Engineer: How does a minibinder grip a surface where leucines and a tryptophan sit among histidines and positively charged side chains? That is the problem at this site on the damage-inducible protein DinB from Bacteroidota.

The target sequence is: MEPQATLRQQYAMVQQSREVLLQYCDTITTADFCMENSSFGRGSMRNLLVHVGNTYELWLGKRALRREASLTAPEAIGNVEACRSFFQSVDALVAAFLDAFSQDYLSEIKLSINNTPAQASPLKLFTHVVTHEYHHKGQVLSLSRHLGYTPVDTDIMR

The starting binder is: RSLFDLLSPEDQAAGEALAREVRRIRARFGPREAERRIRAALREAFRRHPSFGRKMRAYARRQGLNAGSMDGLVKVLAELLREIDAQHD

The predicted pose of the binder on its target:
Amino acid sequence: MEPQATLRQQYAMVQQSREVLLQYCDTITTADFCMENSSFGRGSMRNLLVHVGNTYELWLGKRALRREASLTAPEAIGNVEACRSFFQSVDALVAAFLDAFSQDYLSEIKLSINNTPAQASPLKLFTHVVTHEYHHKGQVLSLSRHLGYTPVDTDIMR
Amino acid sequence: RSLFDLLSPEDQAAGEALAREVRRIRARFGPREAERRIRAALREAFRRHPSFGRKMRAYARRQGLNAGSMDGLVKVLAELLREIDAQHD
């Protein structure tokens, strides 16, 4: 059994949770989805979700896989459907990352960071981006409640 | 490769300081005035940190942007700011 099978299953659970979140976001008006609120650090639900995807791209794409792709400007994601398409590209990135390190997720790899050689295992990188997503998922739900919506349960166990 | 990650620690600090200044400008001014002030802040950062300026121009050339124009350099700045944001919680 290949070691990455567990991480692929774990990511599938993350994807299911995200789809529940995005289906909830479908019930929110596009105006509210994009509306900036000064009480929330990145302003809007849209900005939080773009930040989540850009963090996957920075750590897995640029730093681990040494890809040249630019990060996504928040204003390029104008609604939930665009957000779904954006996360489809994140899914492809995660698949490529797991494929690239399929033989060893535990040994540290050198990251593409200039100043001191930074090292992390693929397991640590994967754990970082998925737990970071869950942190901001909570903020998206909290912001939606602030706007008068009633969040659904987006936990993995639900 | 990430532009931020190609910078020395001193140039990374210059980039972080510039990111904070851009956020302050956008919080205080409308879009036209903010653009003028952001361009001025970028010029000042290059003056104070010539190494930072050289790296930003080199990155612009690598991306096929006009490294000799402020328009091209503002696009590089936008990418740098997104990278800085993506590494923070």

Analyst: Every structure and binding effect here is computed, not measured. The starting design meets the target mainly through its N-terminal stretch, fourth helix and tail.

Engineer: The first round pairs P9T with A86T. Binder Pro9, in helix 1, rests on target Asn115, while Ala86, in helix 4, touches target Asn54 and Leu58 and hydrogen-bonds through its backbone to Thr55. What is the consequence for binding?

Analyst: Reduced binding is predicted. Thr9 has no lasting contact, and Thr86 touches target Asn54, Thr55, Leu58 and Leu71 but loses the hydrogen bond. Either substitution could be responsible. The start remains the current lead.

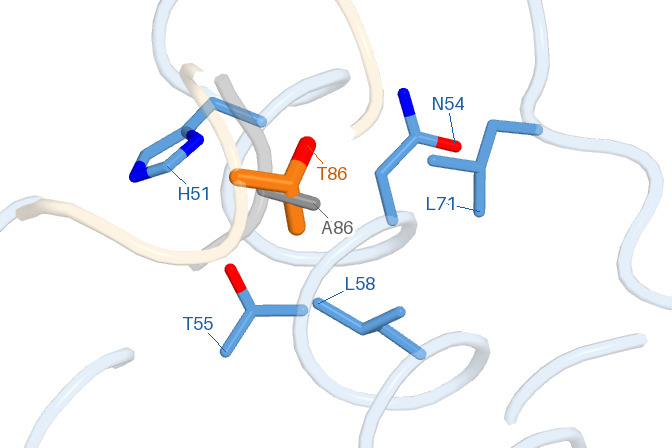
A86T is shown near target Asn54, Thr55, Leu58 and Leu71, with the old side chain gray, the new one orange and target residues blue. Here and below, any dashes link polar atoms that lie close in one sampled model; the description keeps to bonds found in a majority of the models.

Engineer: In the binder's opening loop, Arg1 hydrogen-bonds to target Glu68 and Ser112, and Asp5 forms a salt bridge with target Arg63. Would R1Q with D5Y make a stronger or weaker candidate?

Analyst: Far weaker, the prediction suggests, with no reliable placement on the target. Losing the aspartate's charge pairing may contribute, though the two effects cannot be separated.

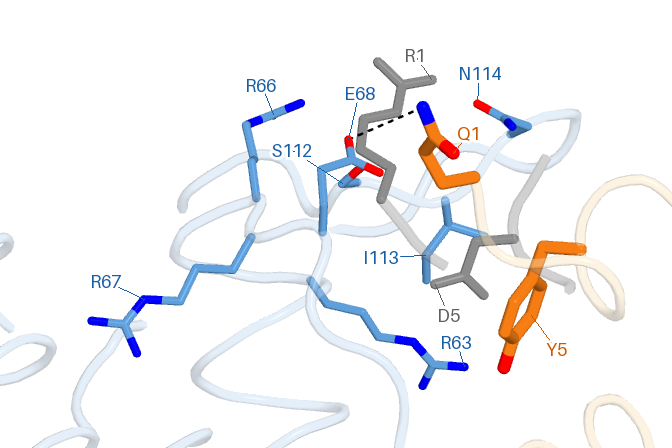
R1Q and D5Y are shown with target Arg63, Glu68, Ser112 and Asn114.

Engineer: How would binding shift with R1K and E83S? Arg1 has those same hydrogen bonds, and Glu83, in helix 4, pairs with target Lys62 and leans on Leu71.

Analyst: It is expected to weaken sharply, and no convincing complex emerges. Lysine preserves a charge while serine removes one, which casts suspicion on E83S without isolating it.

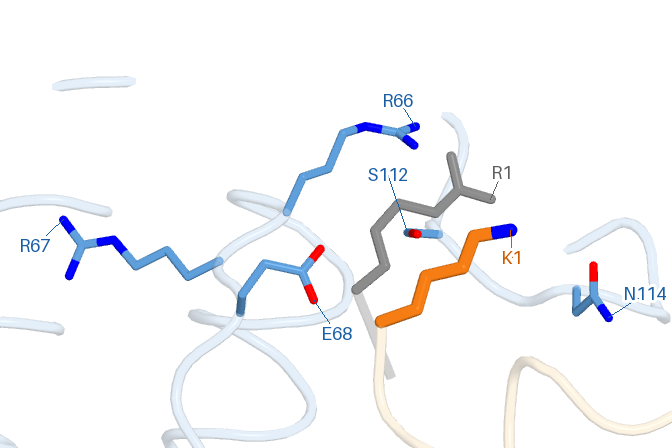
R1K appears beside target Arg66, Glu68 and Ser112.

Engineer: Binder Phe4, in the opening loop, grazes target Arg63. Arg82, in helix 4, lies against target Leu71 and Ala73, hydrogen-bonding to the Leu71 backbone. How would F4R with R82D change the interaction?

Analyst: It would greatly weaken it, by prediction, leaving the pose uncertain. Aspartate lacks arginine's reach and hydrogen-bond donors, and Arg4 might repel target Arg63.

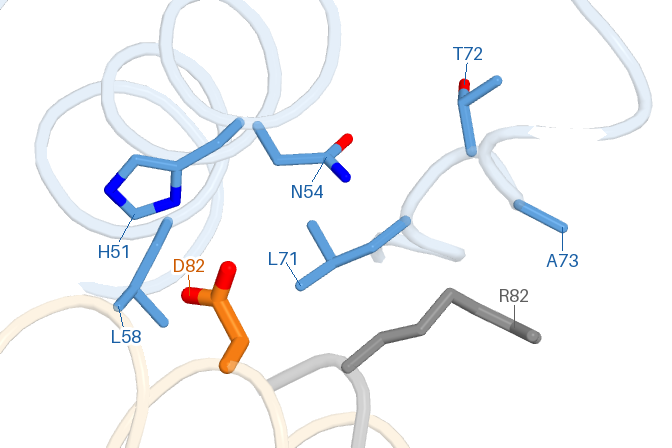
R82D is drawn with target Leu71, Thr72 and Ala73.

Engineer: How do L6Y and A86R alter recognition? The loop backbone at binder Leu6 hydrogen-bonds to target Asn114, and Ala86 sits against target Asn54 and Leu58.

Analyst: Predicted recognition worsens severely, and no new contacts can be trusted. Arginine may be too large for alanine's place, although Tyr6 could also matter.

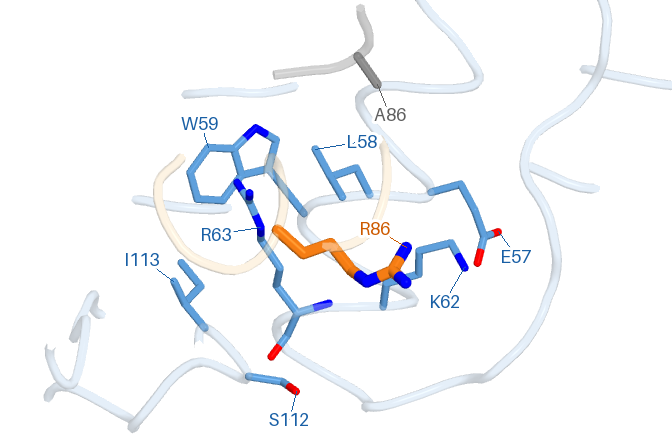
A86R, overlaid on the earlier design's pose, is shown with target Leu58, Trp59, Lys62 and Arg63.

Engineer: Compare A86Y alone, at that same contact with target Asn54 and Leu58, with the current lead. Which binds more tightly?

Analyst: The current lead, by a wide computed margin. The variant finds no dependable pose. This round isolates position 86 and suggests that the helix lies too close to the target to admit a ring there.

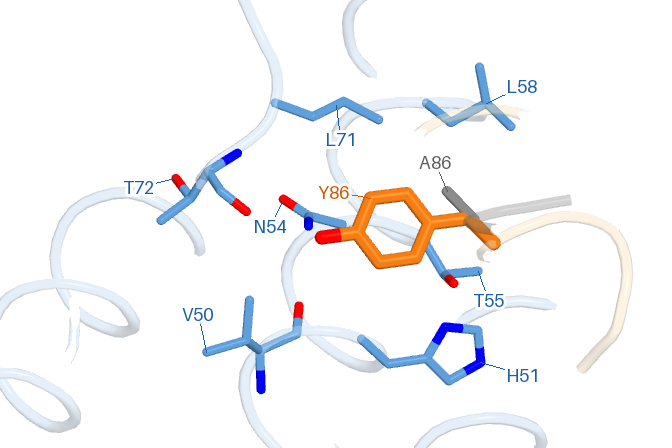
A86Y, overlaid on the earlier design's pose, is shown with target Asn54, Thr55 and Leu58.

Engineer: What does E83Q do to binding, given that binder Glu83 contacts target Lys62 and Leu71?

Analyst: Modelled binding is greatly reduced, with no settled arrangement. Glutamine is about the same size but neutral, so it probably gives up the salt bridge while offering nothing in exchange.

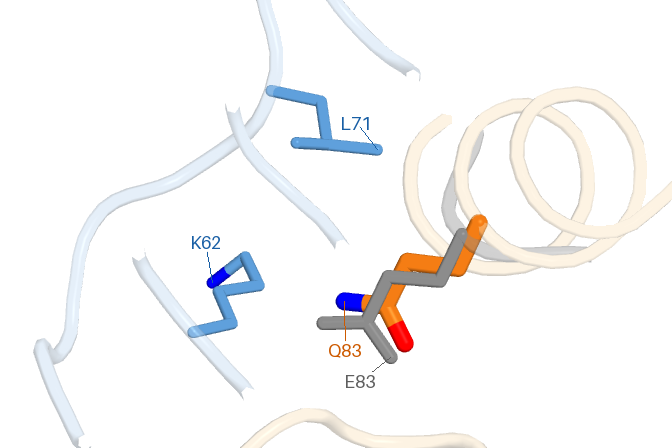
E83Q appears with target Lys62 and Leu71.

Engineer: Binder Gln87, in helix 4, hydrogen-bonds to target Arg63, and Asp89, in the tail, to target Arg42 and His135. Is Q87M with D89Y a stronger or weaker candidate?

Analyst: Stronger, it seems from the prediction, and it becomes the current lead. Met87 settles against target Leu58, and the Tyr89 backbone hydrogen-bonds to target His51, His132 and His136. Binder Asp5 gains a salt bridge to target Lys62, while binder Glu79 loses its own. Nonpolar packing and a reseated tail plausibly help, but neither substitution can take sole credit.

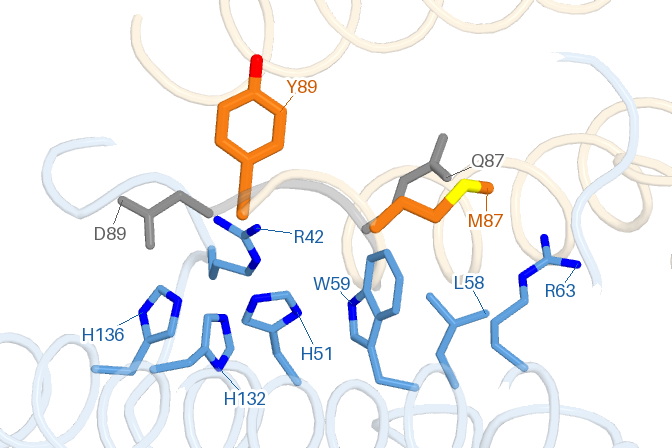
Q87M and D89Y are shown with target His51, Leu58, Arg63, His132 and His136.

Engineer: How would binding shift if this lead took on Q12S and E83Y? Gln12, in helix 1, hydrogen-bonds to target Asn115, and Glu83 now touches target Leu58 as well as Lys62.

Analyst: It is predicted to stay about level, so neither is kept. Ser12 retains the hydrogen bond. Tyr83 lies against target Leu58, Lys62 and Leu71 and hydrogen-bonds to the Ala69 backbone, which may repay the lost salt bridge.

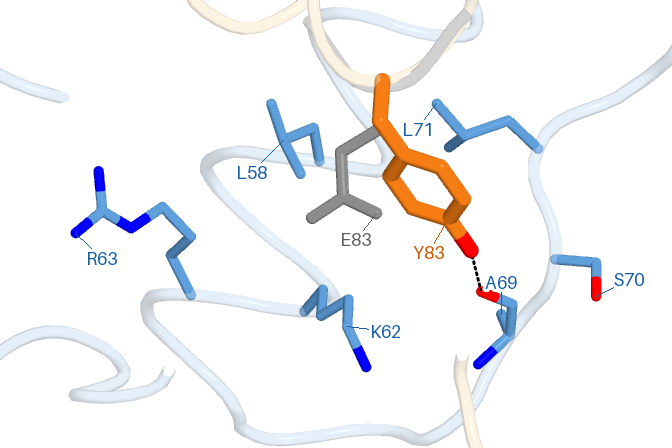
E83Y is drawn with target Leu58, Lys62, Ala69 and Leu71.

Engineer: Neither binder Leu7, in the opening loop, nor Ala27, in helix 1, holds a steady target contact in the current lead. How would L7V with A27E change the interaction?

Analyst: It would weaken it in the model. Val7 only brushes target Asn115, and Glu27 finds no partner. The cost may be indirect, since binder Asp5, Pro9 and Glu83 lose contacts with target Lys62, Asn115 and Leu58, respectively.

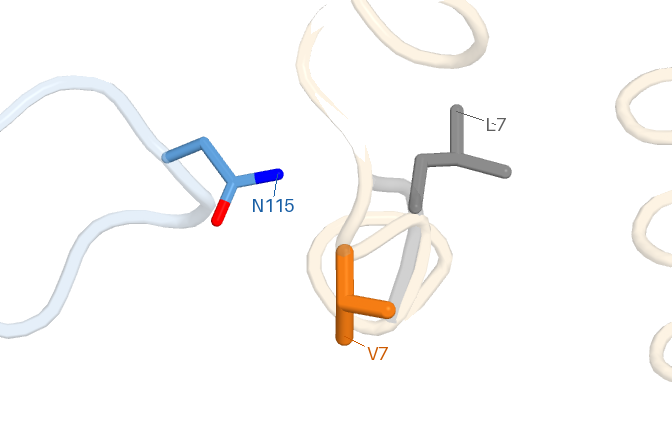
L7V is shown near target Asn115, with the old binder overlaid on the new pose.

Engineer: How does recognition respond to L7N with E83R? Binder Leu7 has no regular partner, while Glu83 meets target Leu58 and Lys62.

Analyst: Computed recognition is much worse, and the pose is unresolved. Placing a positive charge beside target Lys62 probably turns attraction into repulsion, though Asn7 may share the blame.

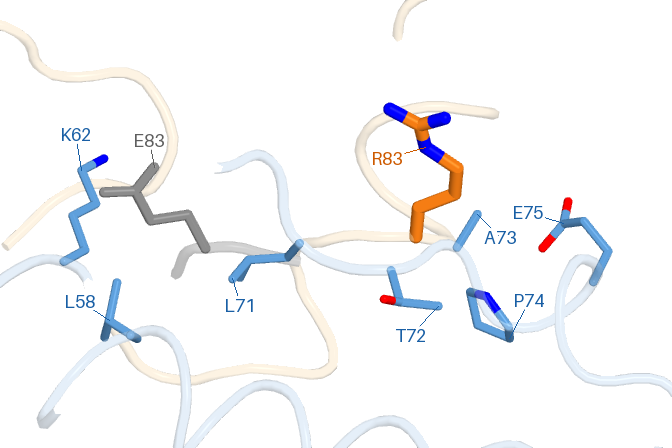
E83R, overlaid on the earlier design's pose, appears with target Leu58, Lys62 and Leu71.

Engineer: Binder Arg26, in helix 1, skims target Ser38, and Arg82 now rests on target Ala73. Which binds more tightly, the current lead or R26Y with R82M?

Analyst: Neither; their predicted binding looks equivalent, so the lead stays. Tyr26 hardly reaches target Gly41, while Met82 spreads across target Leu71, Thr72 and Ala73. The substitutions may each be neutral or may offset one another.

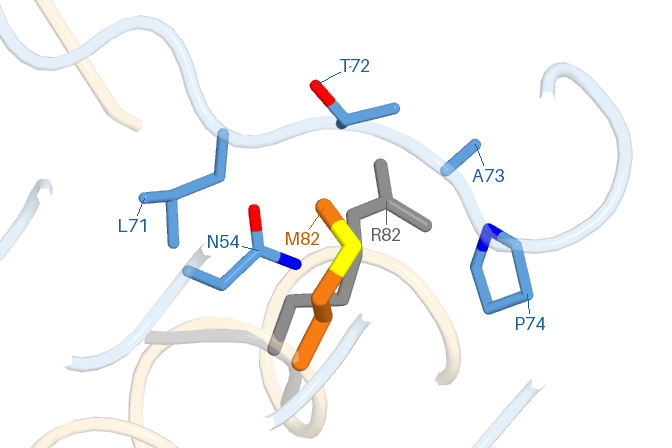
R82M is shown with target Leu71, Thr72 and Ala73.

Engineer: What follows from D11E in helix 1 and F46R in helix 2? Neither original residue has a stable contact with the target.

Analyst: Enhanced binding is predicted, and both join the current lead. Neither new side chain engages the target, so the contacts do not explain the gain.

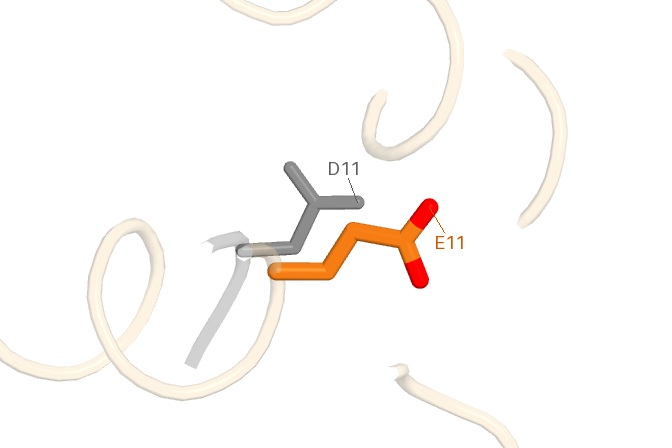
D11E is shown with no target residue close enough to draw.

Engineer: Binder His49, in a loop, also lacks a target partner. Would H49N be a stronger or weaker candidate?

Analyst: Neither; it seems equivalent in the model and is not kept. Asn49 stays unengaged, and a hydrogen bond gained between binder Asp85 and target His51 brings no evident benefit.

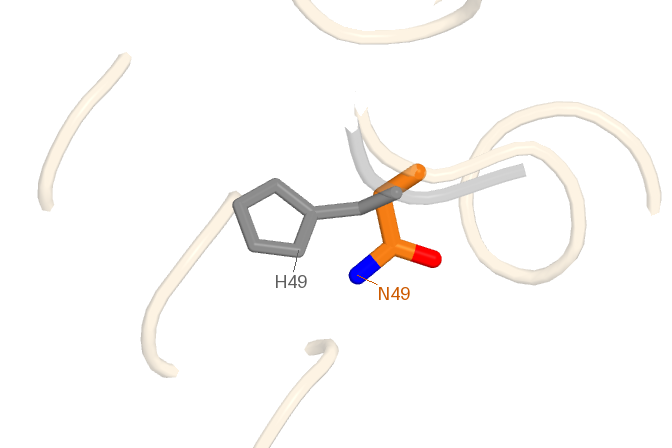
H49N is shown with no target residue within drawing distance.

Engineer: How would binding shift with R82W and A86E? Arg82 touches target Ala73, while Ala86 touches target Leu58 and now hydrogen-bonds through its backbone to Trp59.

Analyst: It would likely weaken greatly, with no credible pose predicted. Crowding at position 86 would fit the earlier rounds, but the bulky tryptophan may contribute too.

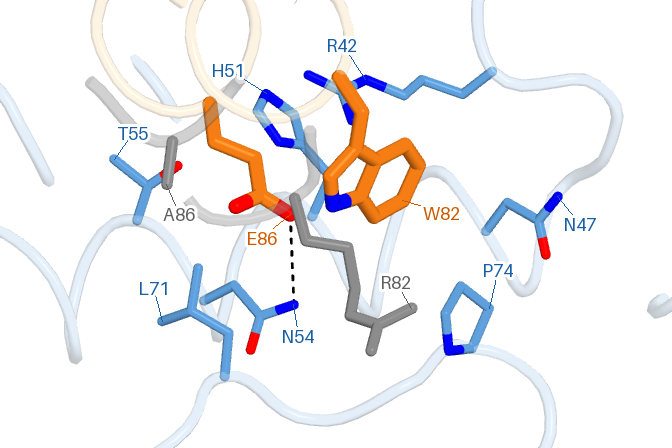
R82W and A86E appear with target His51, Asn54, Thr55 and Leu71.

Engineer: How would R82L alone, replacing the arginine against target Ala73, change the interaction?

Analyst: It would weaken the modelled interaction. Leu82 touches target Leu71, Thr72 and Ala73, but binder Ala86 and Tyr89 trade their hydrogen bonds with target Trp59 and His132 for ones with Thr55 and His135. Branched leucine may seat the helix less well than flexible arginine or methionine.

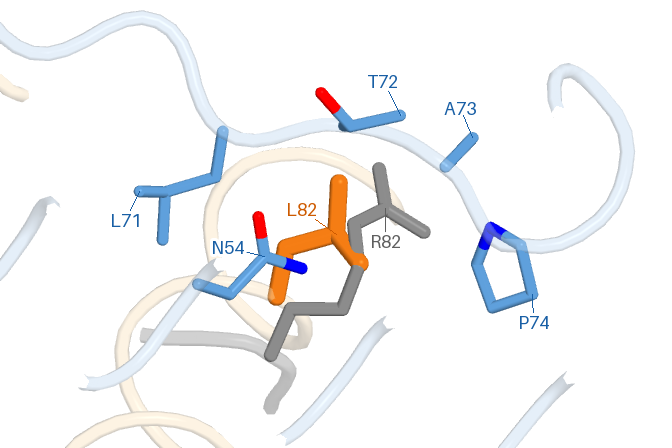
R82L is drawn with target Leu71, Thr72 and Ala73.

Engineer: How does R26E alter recognition, given that binder Arg26 only just reaches target Ser38?

Analyst: Predicted recognition improves, making this the current lead. Glu26 nestles against target Gly41 and Arg42. That arginine is no longer close to the like charge of binder Arg23, though it loses its salt bridge with binder Asp85. Better charge matching is a plausible reason, even without a salt bridge from Glu26.

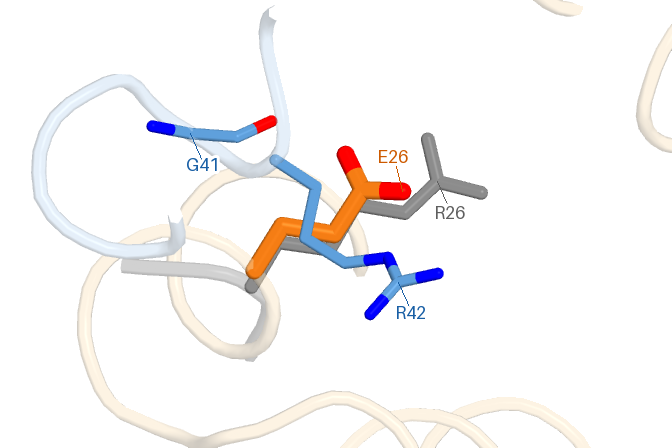
R26E is shown with target Gly41 and Arg42.

Engineer: Binder Ala27 lightly touches target Ser38 and Gly41, and Gly30, in the following loop, grazes target Arg42. Which binds more tightly, A27S with G30L or the current lead?

Analyst: The current lead does, according to the prediction. Ser27 keeps the same faint contacts, and Leu30 just brushes target Ser38. These contacts explain little, though the loop may need glycine's flexibility.

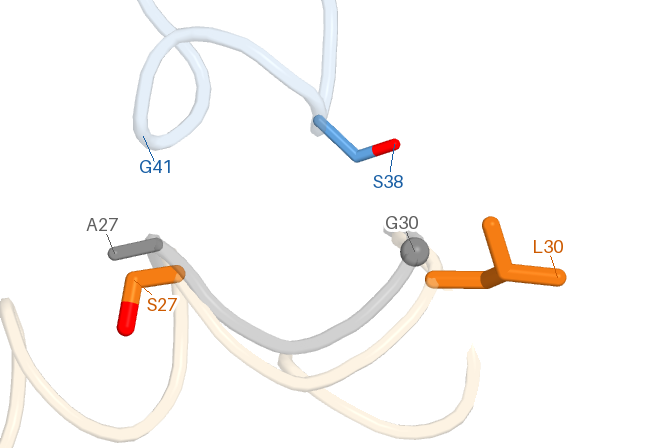
A27S and G30L appear with target Ser38 and Gly41.

Engineer: Which design comes out best overall?

Analyst: The one carrying D11E, R26E, F46R, Q87M and D89Y. It is predicted to bind far better than the start, with a confidently modelled interface.

Its sequence is: RSLFDLLSPEEQAAGEALAREVRRIEARFGPREAERRIRAALREARRRHPSFGRKMRAYARRQGLNAGSMDGLVKVLAELLREIDAMHY

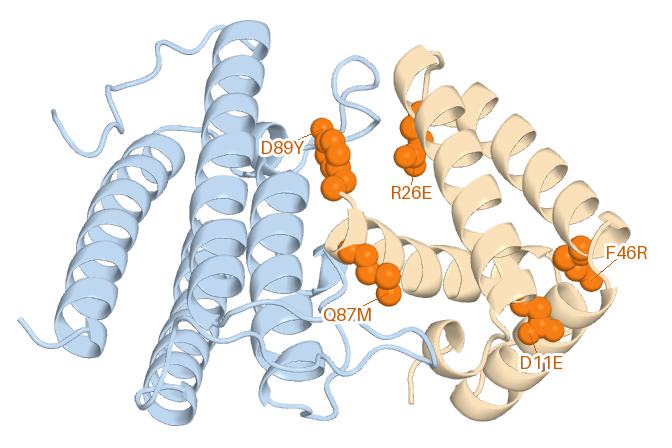
The whole final complex is shown with the target pale blue, the binder pale orange and side chains that differ from the start as orange spheres.

Engineer: So what does this target want from a binder?

Analyst: The predictions favor an interface carried by helix 4 and the tail. Binder Glu83, Ala86 and Met87 gather around target Leu58, and the Tyr89 backbone meets the target's histidines, although Met87 and Tyr89 are supported only as a pair. Position 86 does best small, and position 82 long and flexible. Position 83 suits an acid facing target Lys62, or possibly a tyrosine that compensates through packing. Elsewhere, binder Ser2 and Asp5 give target Lys62 further polar partners, and an acid at position 26 suits the area around target Arg42. Binder Glu11 and Arg46 help as a pair, for reasons the contacts leave open.

The predictions argue against enlarging binder Ala86, putting leucine at position 82, and removing or reversing the charge of Glu83 with nothing to replace it. Touching more of the target does not by itself improve predicted binding.